# Nanobody variants against a RelE/StbE family toxin

The surface that the nanobody covered on its target, a bacterial RelE/StbE family addiction module toxin, spanned two helical stretches and the neighbouring strands. Both parts offered hydrophobic patches bordered by charged and polar side chains.

Target sequence: MKIVFSEKAEKQFLKLDHPIQKQIQKFVKRLEQTKNPRETGKMLVGNLLGFWRYRVGDYRLICRIQDKELVIIVVEVGHRRKVYASR

Starting nanobody (VHH): EVQLVESGGGVVQPGRSLRLSCAASGFIFAIMVMHWVRQAPGKGLEWIGNIYFGGSTNYNPSLKSLVTISRDDSTNTLYLQMNSLRAEDTAIYYCAKGSADLSRYYFRLIMNYWGKGTLVTVSS

In the starting design, CDR1 and CDR2 lay mainly against the helices, while CDR3 ran along the strands and paired its backbone with target Phe5. Numbering is sequential along each chain and follows no antibody scheme. Every structure and binding effect here was computed rather than measured.

## M32N/G54K

Note on M32N/G54K: predicted binding went down sharply from the starting design. Met32 in CDR1 had rested against target Glu10, and the backbone of Gly54 in CDR2 had hydrogen-bonded to target Glu32. The variant could not be placed reliably, so its contacts were unknown and neither swap could be blamed alone.

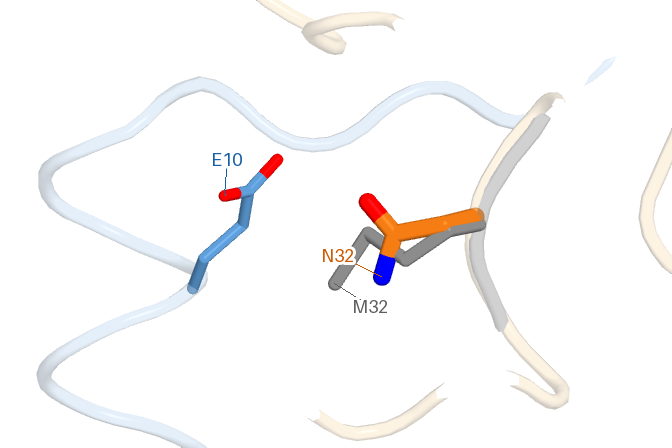
M32N beside target Glu10, with the variant laid onto the earlier pose, the old side chain gray, the new one orange and the target blue. The close-ups each come from a single predicted structure, whose polar contacts are dashed; the text counts only contacts that most of the models share.

## F107W

Comment on F107W: it seemed to help modelled binding. Phe107 in CDR3 had lain against target Gln66 and Ile73. Tryptophan kept both, reached target Val71 and hydrogen-bonded to Glu69. Its larger ring and NH donor probably suited this partly polar patch. The variant became the working design.

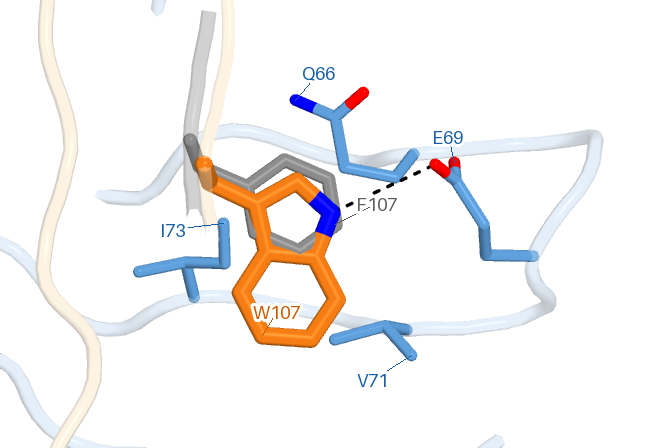
F107W with target Gln66, Glu69, Val71 and Ile73.

## G54M

The predicted interaction between the target and the G54M variant was essentially unaffected. This CDR2 position traded its backbone hydrogen bond to target Glu32 for packing against Lys29, Glu32 and Gln33, while binder Ser56 gained a hydrogen bond to target Lys2. Gains and losses may have cancelled, and Gly54 stayed.

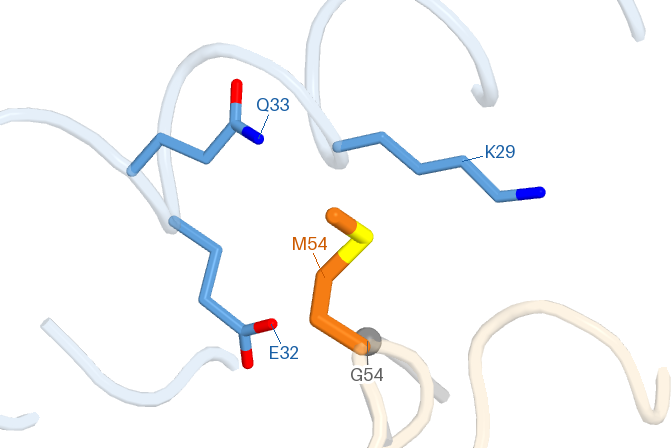
G54M with target Lys29, Glu32 and Gln33.

## W107M

W107M on the target: a probable impairment of computed binding. Methionine kept target Ile73 but shifted toward Arg64 and Val75, giving up Gln66, Val71 and the Glu69 hydrogen bond. Binder Leu109 replaced Ala100 against target Val4. The flexible chain apparently compensated poorly for what the indole had held, so Trp107 stayed.

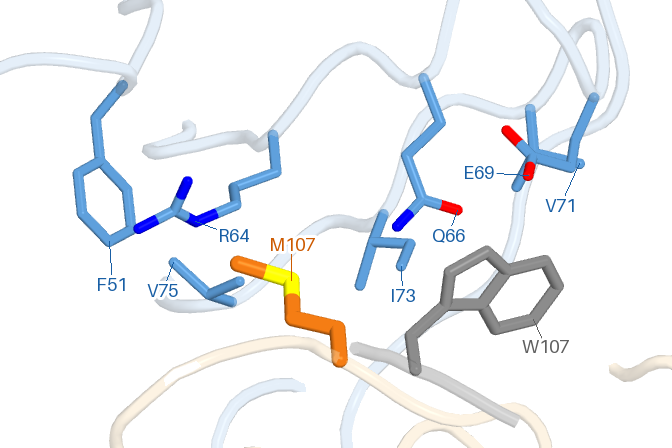
W107M with target residues including Arg64, Gln66, Glu69 and Ile73.

## R104E

The complex bearing R104E was predicted to be about as tight as with the working design. Arginine and glutamate at this CDR3 position both only grazed target Arg64, which probably explained why reversing the charge mattered so little. Binder Trp107 picked up contact with target Val4, but the swap was not kept.

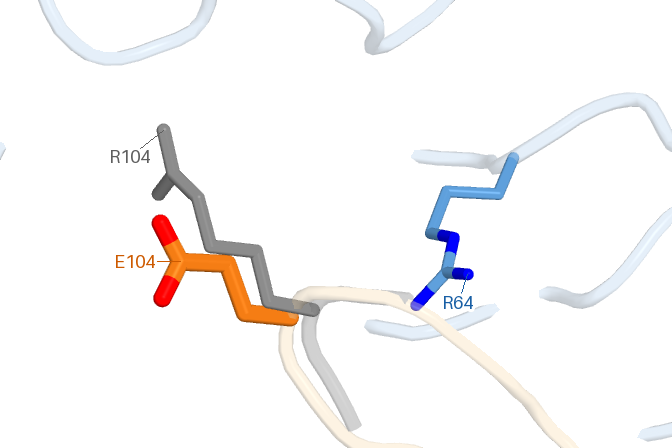
R104E beside target Arg64.

## I28Y

Introducing I28Y into the binder increased its predicted affinity. Ile28 in CDR1 had sat on target Phe13 and Leu14. Tyrosine left Leu14, kept Phe13 and extended to target Gln21 and Gln25, hydrogen-bonding to the latter. A ring with a polar tip seemed well matched to a hydrophobic patch edged by amides. Tyr28 joined Trp107 in the working design.

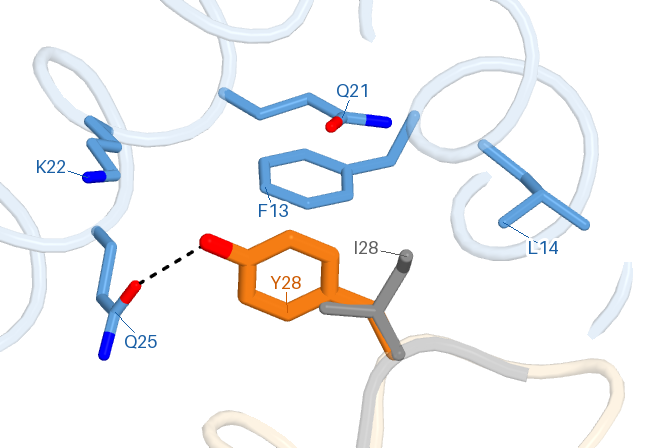
I28Y with target Phe13, Leu14, Gln21, Lys22 and Gln25.

## Y28T

Note on Y28T: computed binding went down. Threonine touched only target Phe13 and, despite its hydroxyl, was presumably too short to reach Gln21 and Gln25. Binder Phe53 also lost contact with target Ile3. Tyr28 was retained.

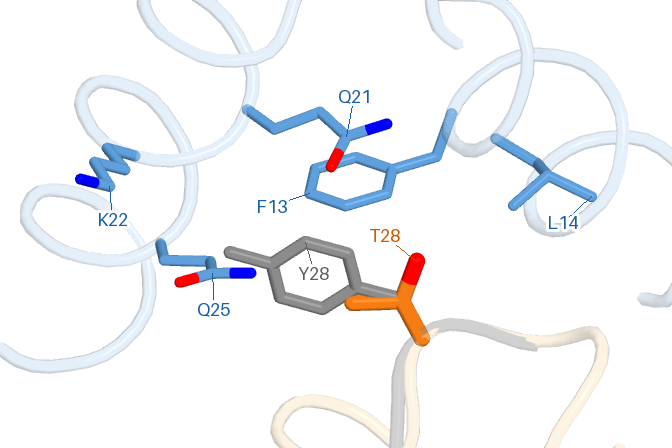
Y28T with target Phe13, Leu14, Gln21, Lys22 and Gln25.

## I31V/G54R

Comment on I31V/G54R: the pair seemed to hurt predicted binding badly. Ile31 in CDR1 had nestled among target Phe5, Phe13 and Gln25, and binder Gly54 had bonded to target Glu32. No dependable pose emerged for the variant. Valine may have underfilled the pocket, or arginine may have been unwelcome near target Lys29, but the effects could not be separated. Both swaps were dropped.

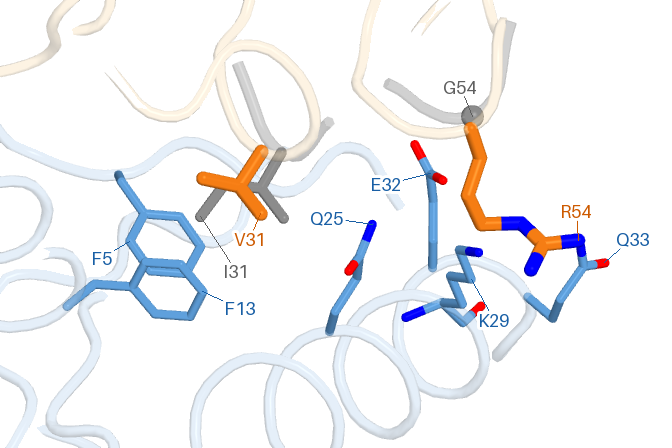
I31V/G54R with target Phe5, Phe13, Gln25, Lys29, Glu32 and Gln33.

## S56T

The modelled interaction between the target and the S56T variant was little changed. Ser56 in CDR2 had only brushed target Lys2, whereas threonine leaned on it and hydrogen-bonded to target Glu32. The contacts did not explain why this brought no benefit. Ser56 stayed.

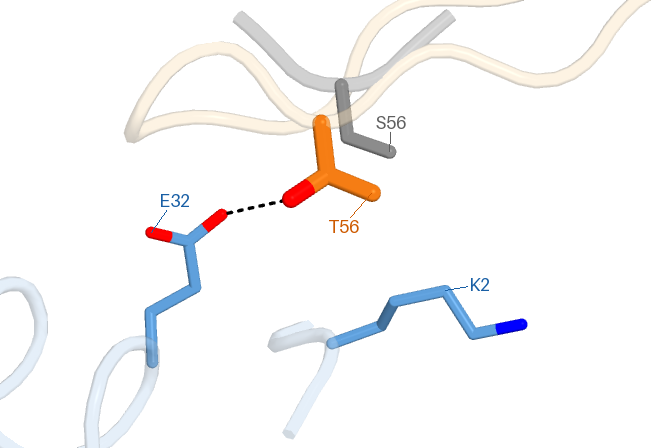
S56T with target Lys2 and Glu32.

## Y28F

Y28F on the target: a probable impairment, by prediction. Phenylalanine still met target Phe13 and Gln25 but lost the Gln25 hydrogen bond and the Gln21 contact. Because the swap removed only the hydroxyl, it suggested that tyrosine's polar tip contributed beyond the ring itself. The working design kept Tyr28.

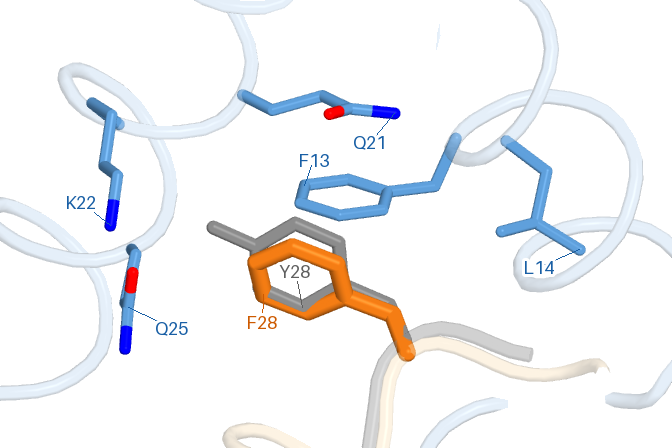
Y28F with target Phe13, Leu14, Gln21, Lys22 and Gln25.

## R104S

The complex bearing R104S was expected to be no tighter or looser than with the working design. Neither arginine nor serine held a lasting contact with the target in this comparison, so shortening the side chain apparently cost little. Arg104 remained.

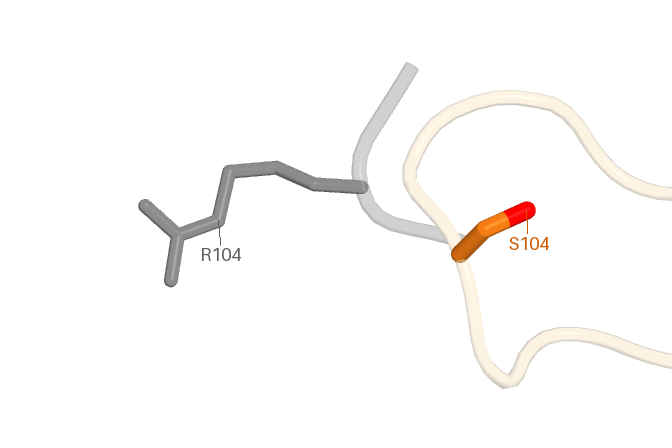
R104S, with the old binder laid onto the new pose and no target residue near enough to draw.

## F53S/W107P

Introducing F53S/W107P increased the binder's computed affinity. Phe53 in CDR2 had covered target Ile3, Val28, Lys29 and Glu32; serine instead made a backbone hydrogen bond to Glu32. In CDR3, proline kept target Ile73 and bonded through its backbone to Gln66, but gave up tryptophan's contacts with Val4, Glu69 and Val71.

Elsewhere, binder Met32, Val33 and Tyr52 gained contact with target Phe5, Val4 and Ile3, respectively. Binder Ser99 lost its hydrogen bond to target Glu10, and binder Ala100 and Leu102 left target Val4 and Ile73. Smaller side chains may have let the loops resettle, with proline stiffening CDR3, but neither swap could be credited alone. Both entered the working design.

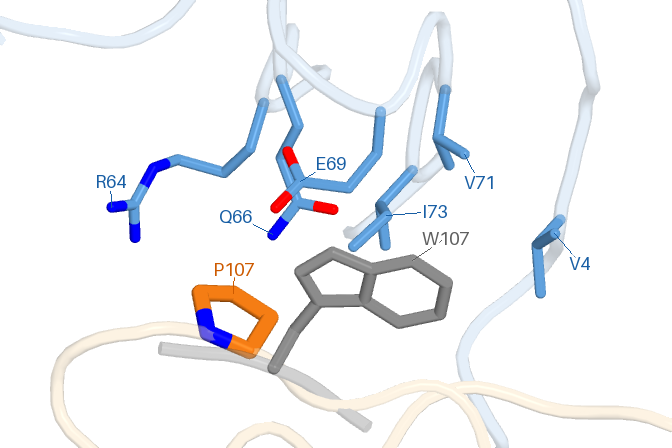
W107P with target Val4, Arg64, Gln66, Glu69, Val71 and Ile73.

## A100Y

The predicted interaction between the target and the A100Y variant suffered greatly. Tyrosine preserved this CDR3 position's backbone pairing with target Phe5 and its contact with Ile73, adding Val4 and a hydrogen bond to Gln66. However, binder Val33 lost target Val4, binder Tyr52 moved from target Ile3 to Val4, and binder Ser53 lost its bond to target Glu32. The bulky ring may have displaced its neighbours, though the contacts hardly explained so large a drop. Ala100 stayed.

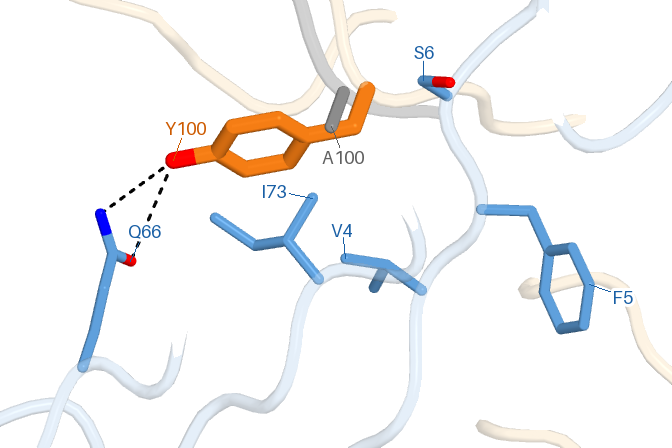
A100Y with target Val4, Phe5, Ser6, Gln66 and Ile73.

## L102D

L102D on the target: a probable improvement in modelled binding. Leu102 in CDR3 had touched target Ser6 and Val75. Aspartate hydrogen-bonded to target Ser6 and the backbone of Lys8, and also lay against Lys8. Binder Ala100 gained contact with target Ser6 and backbone pairing with Glu7, while binder Arg104 bonded to the backbone of target Asn47.

This polar network apparently outweighed the nearby negative charge of target Glu7 and the loss of binder Val33 and Ser53 contacts with target Val4 and Glu32. Asp102 was carried forward.

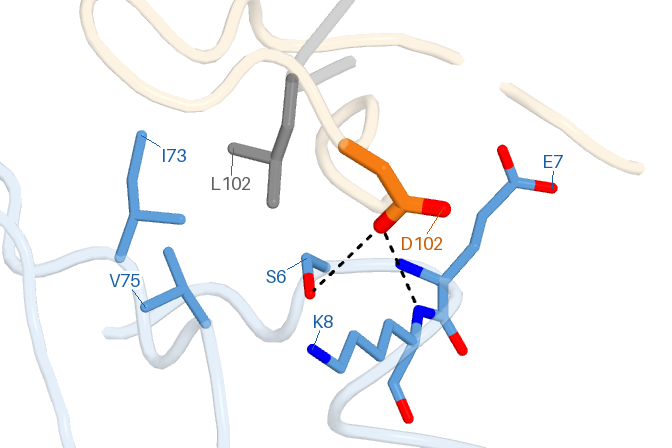
L102D with target Ser6, Glu7, Lys8, Ile73 and Val75.

## S53M/R104G

The complex bearing S53M/R104G was predicted to be looser than with the working design. Methionine settled onto target Val28 and Lys29, which serine had only skimmed. Glycine removed a positive charge near target Arg87, but also arginine's hydrogen bonds to target Asn47 and Arg64.

Binder framework residue Asp73 lost its salt bridge to target Lys29, and binder Asp102 moved from target Glu7 toward Val75, losing its Ser6 bond. The polar losses plausibly dominated, although either swap could have caused them. Neither was kept.

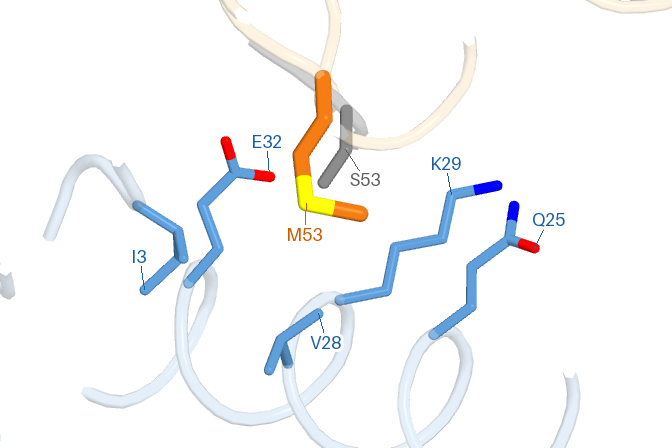
S53M with target Ile3, Gln25, Val28, Lys29 and Glu32.

## L109M

Introducing L109M left predicted affinity about unchanged. Leu109 in CDR3 had rested on target Val4 and Val71, whereas methionine scarcely reached Val4. Binder Val33 regained contact with that valine, perhaps making up the difference. Leu109 stayed.

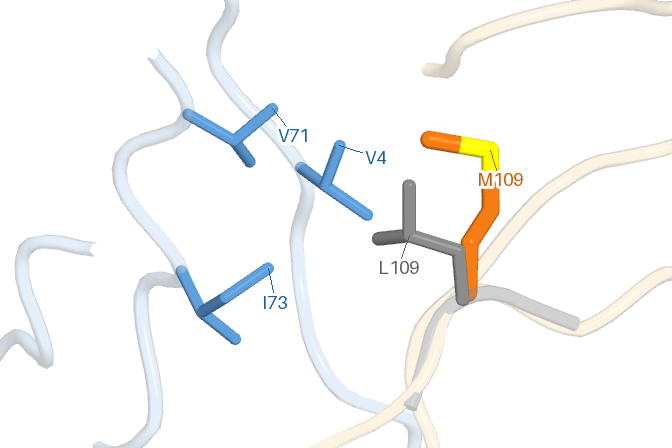
L109M with target Val4, Val71 and Ile73.

## F27H/M32R

Note on F27H/M32R: modelled binding fell steeply. In CDR1, Phe27 had only grazed target Glu10, and histidine lay against Leu14 instead. Met32 had fitted against target Phe5 and Glu10, whereas arginine made only glancing contact with Glu10 and Leu14.

Binder Val33 and Tyr52 gained target Val4, and binder Ser99 regained its bond to target Glu10. Losing methionine's packing was a plausible cause of the drop, though it was not isolated. Both swaps were set aside.

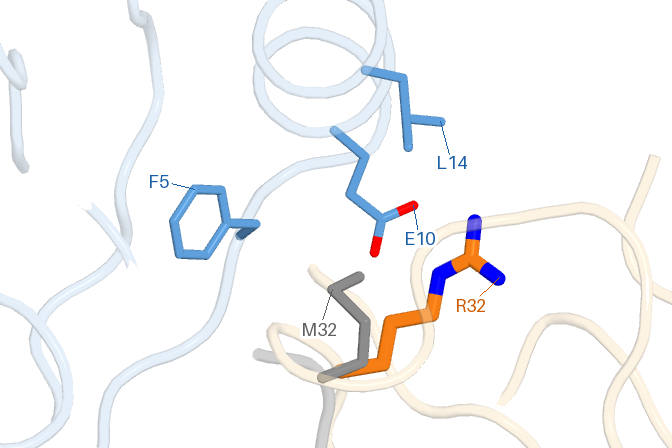
M32R with target Phe5, Glu10 and Leu14.

## The final design and what the target favors

The best design overall carried I28Y/F53S/L102D/F107P relative to the start, and its predicted binding ranked far better, with a confidently modelled interface.

Final sequence: EVQLVESGGGVVQPGRSLRLSCAASGFYFAIMVMHWVRQAPGKGLEWIGNIYSGGSTNYNPSLKSLVTISRDDSTNTLYLQMNSLRAEDTAIYYCAKGSADDSRYYPRLIMNYWGKGTLVTVSS

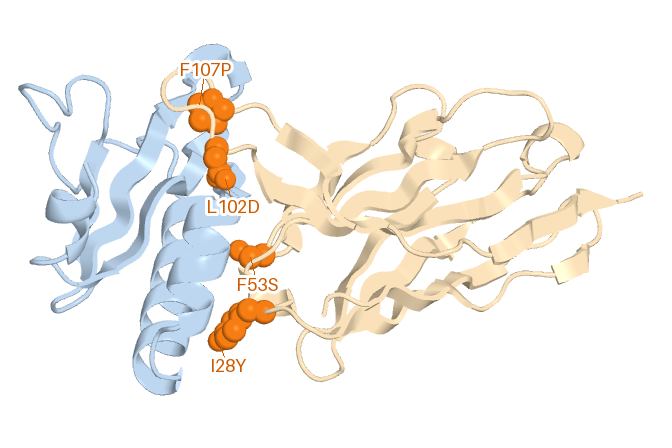
The final complex, with the target pale blue, the binder pale orange and the side chains that differ from the start as orange spheres.

Against the helices, the predictions favored tyrosine at binder position 28, with its ring on target Phe13 and its hydroxyl bonded to Gln25. Hydrophobic Ile31 and Met32 of the binder covered target Phe5, while binder Asp73 and Lys97 formed salt bridges with target Lys29 and Glu10.

Along the strands, they favored a closely fitted CDR3: Ser99 and a small Ala100 bonded to the target backbone at Phe5 and Glu7, and Asp102 accepting hydrogen bonds from target Ser6 and Lys8. Binder Tyr52 and Leu109 added packing. Position 107 did best when it engaged both target Gln66 and Ile73, as tryptophan or, paired with Ser53, as proline.

The predictions argued against a bulky ring at binder position 100 and against shortening Tyr28 or removing its hydroxyl. Polar replacements for Met32, positive charges at position 54 and glycine at 104 also looked risky, though each appeared only alongside another swap. Positions 56 and 109 tolerated conservative swaps, and 104 tolerated glutamate or serine before arginine there engaged target Asn47.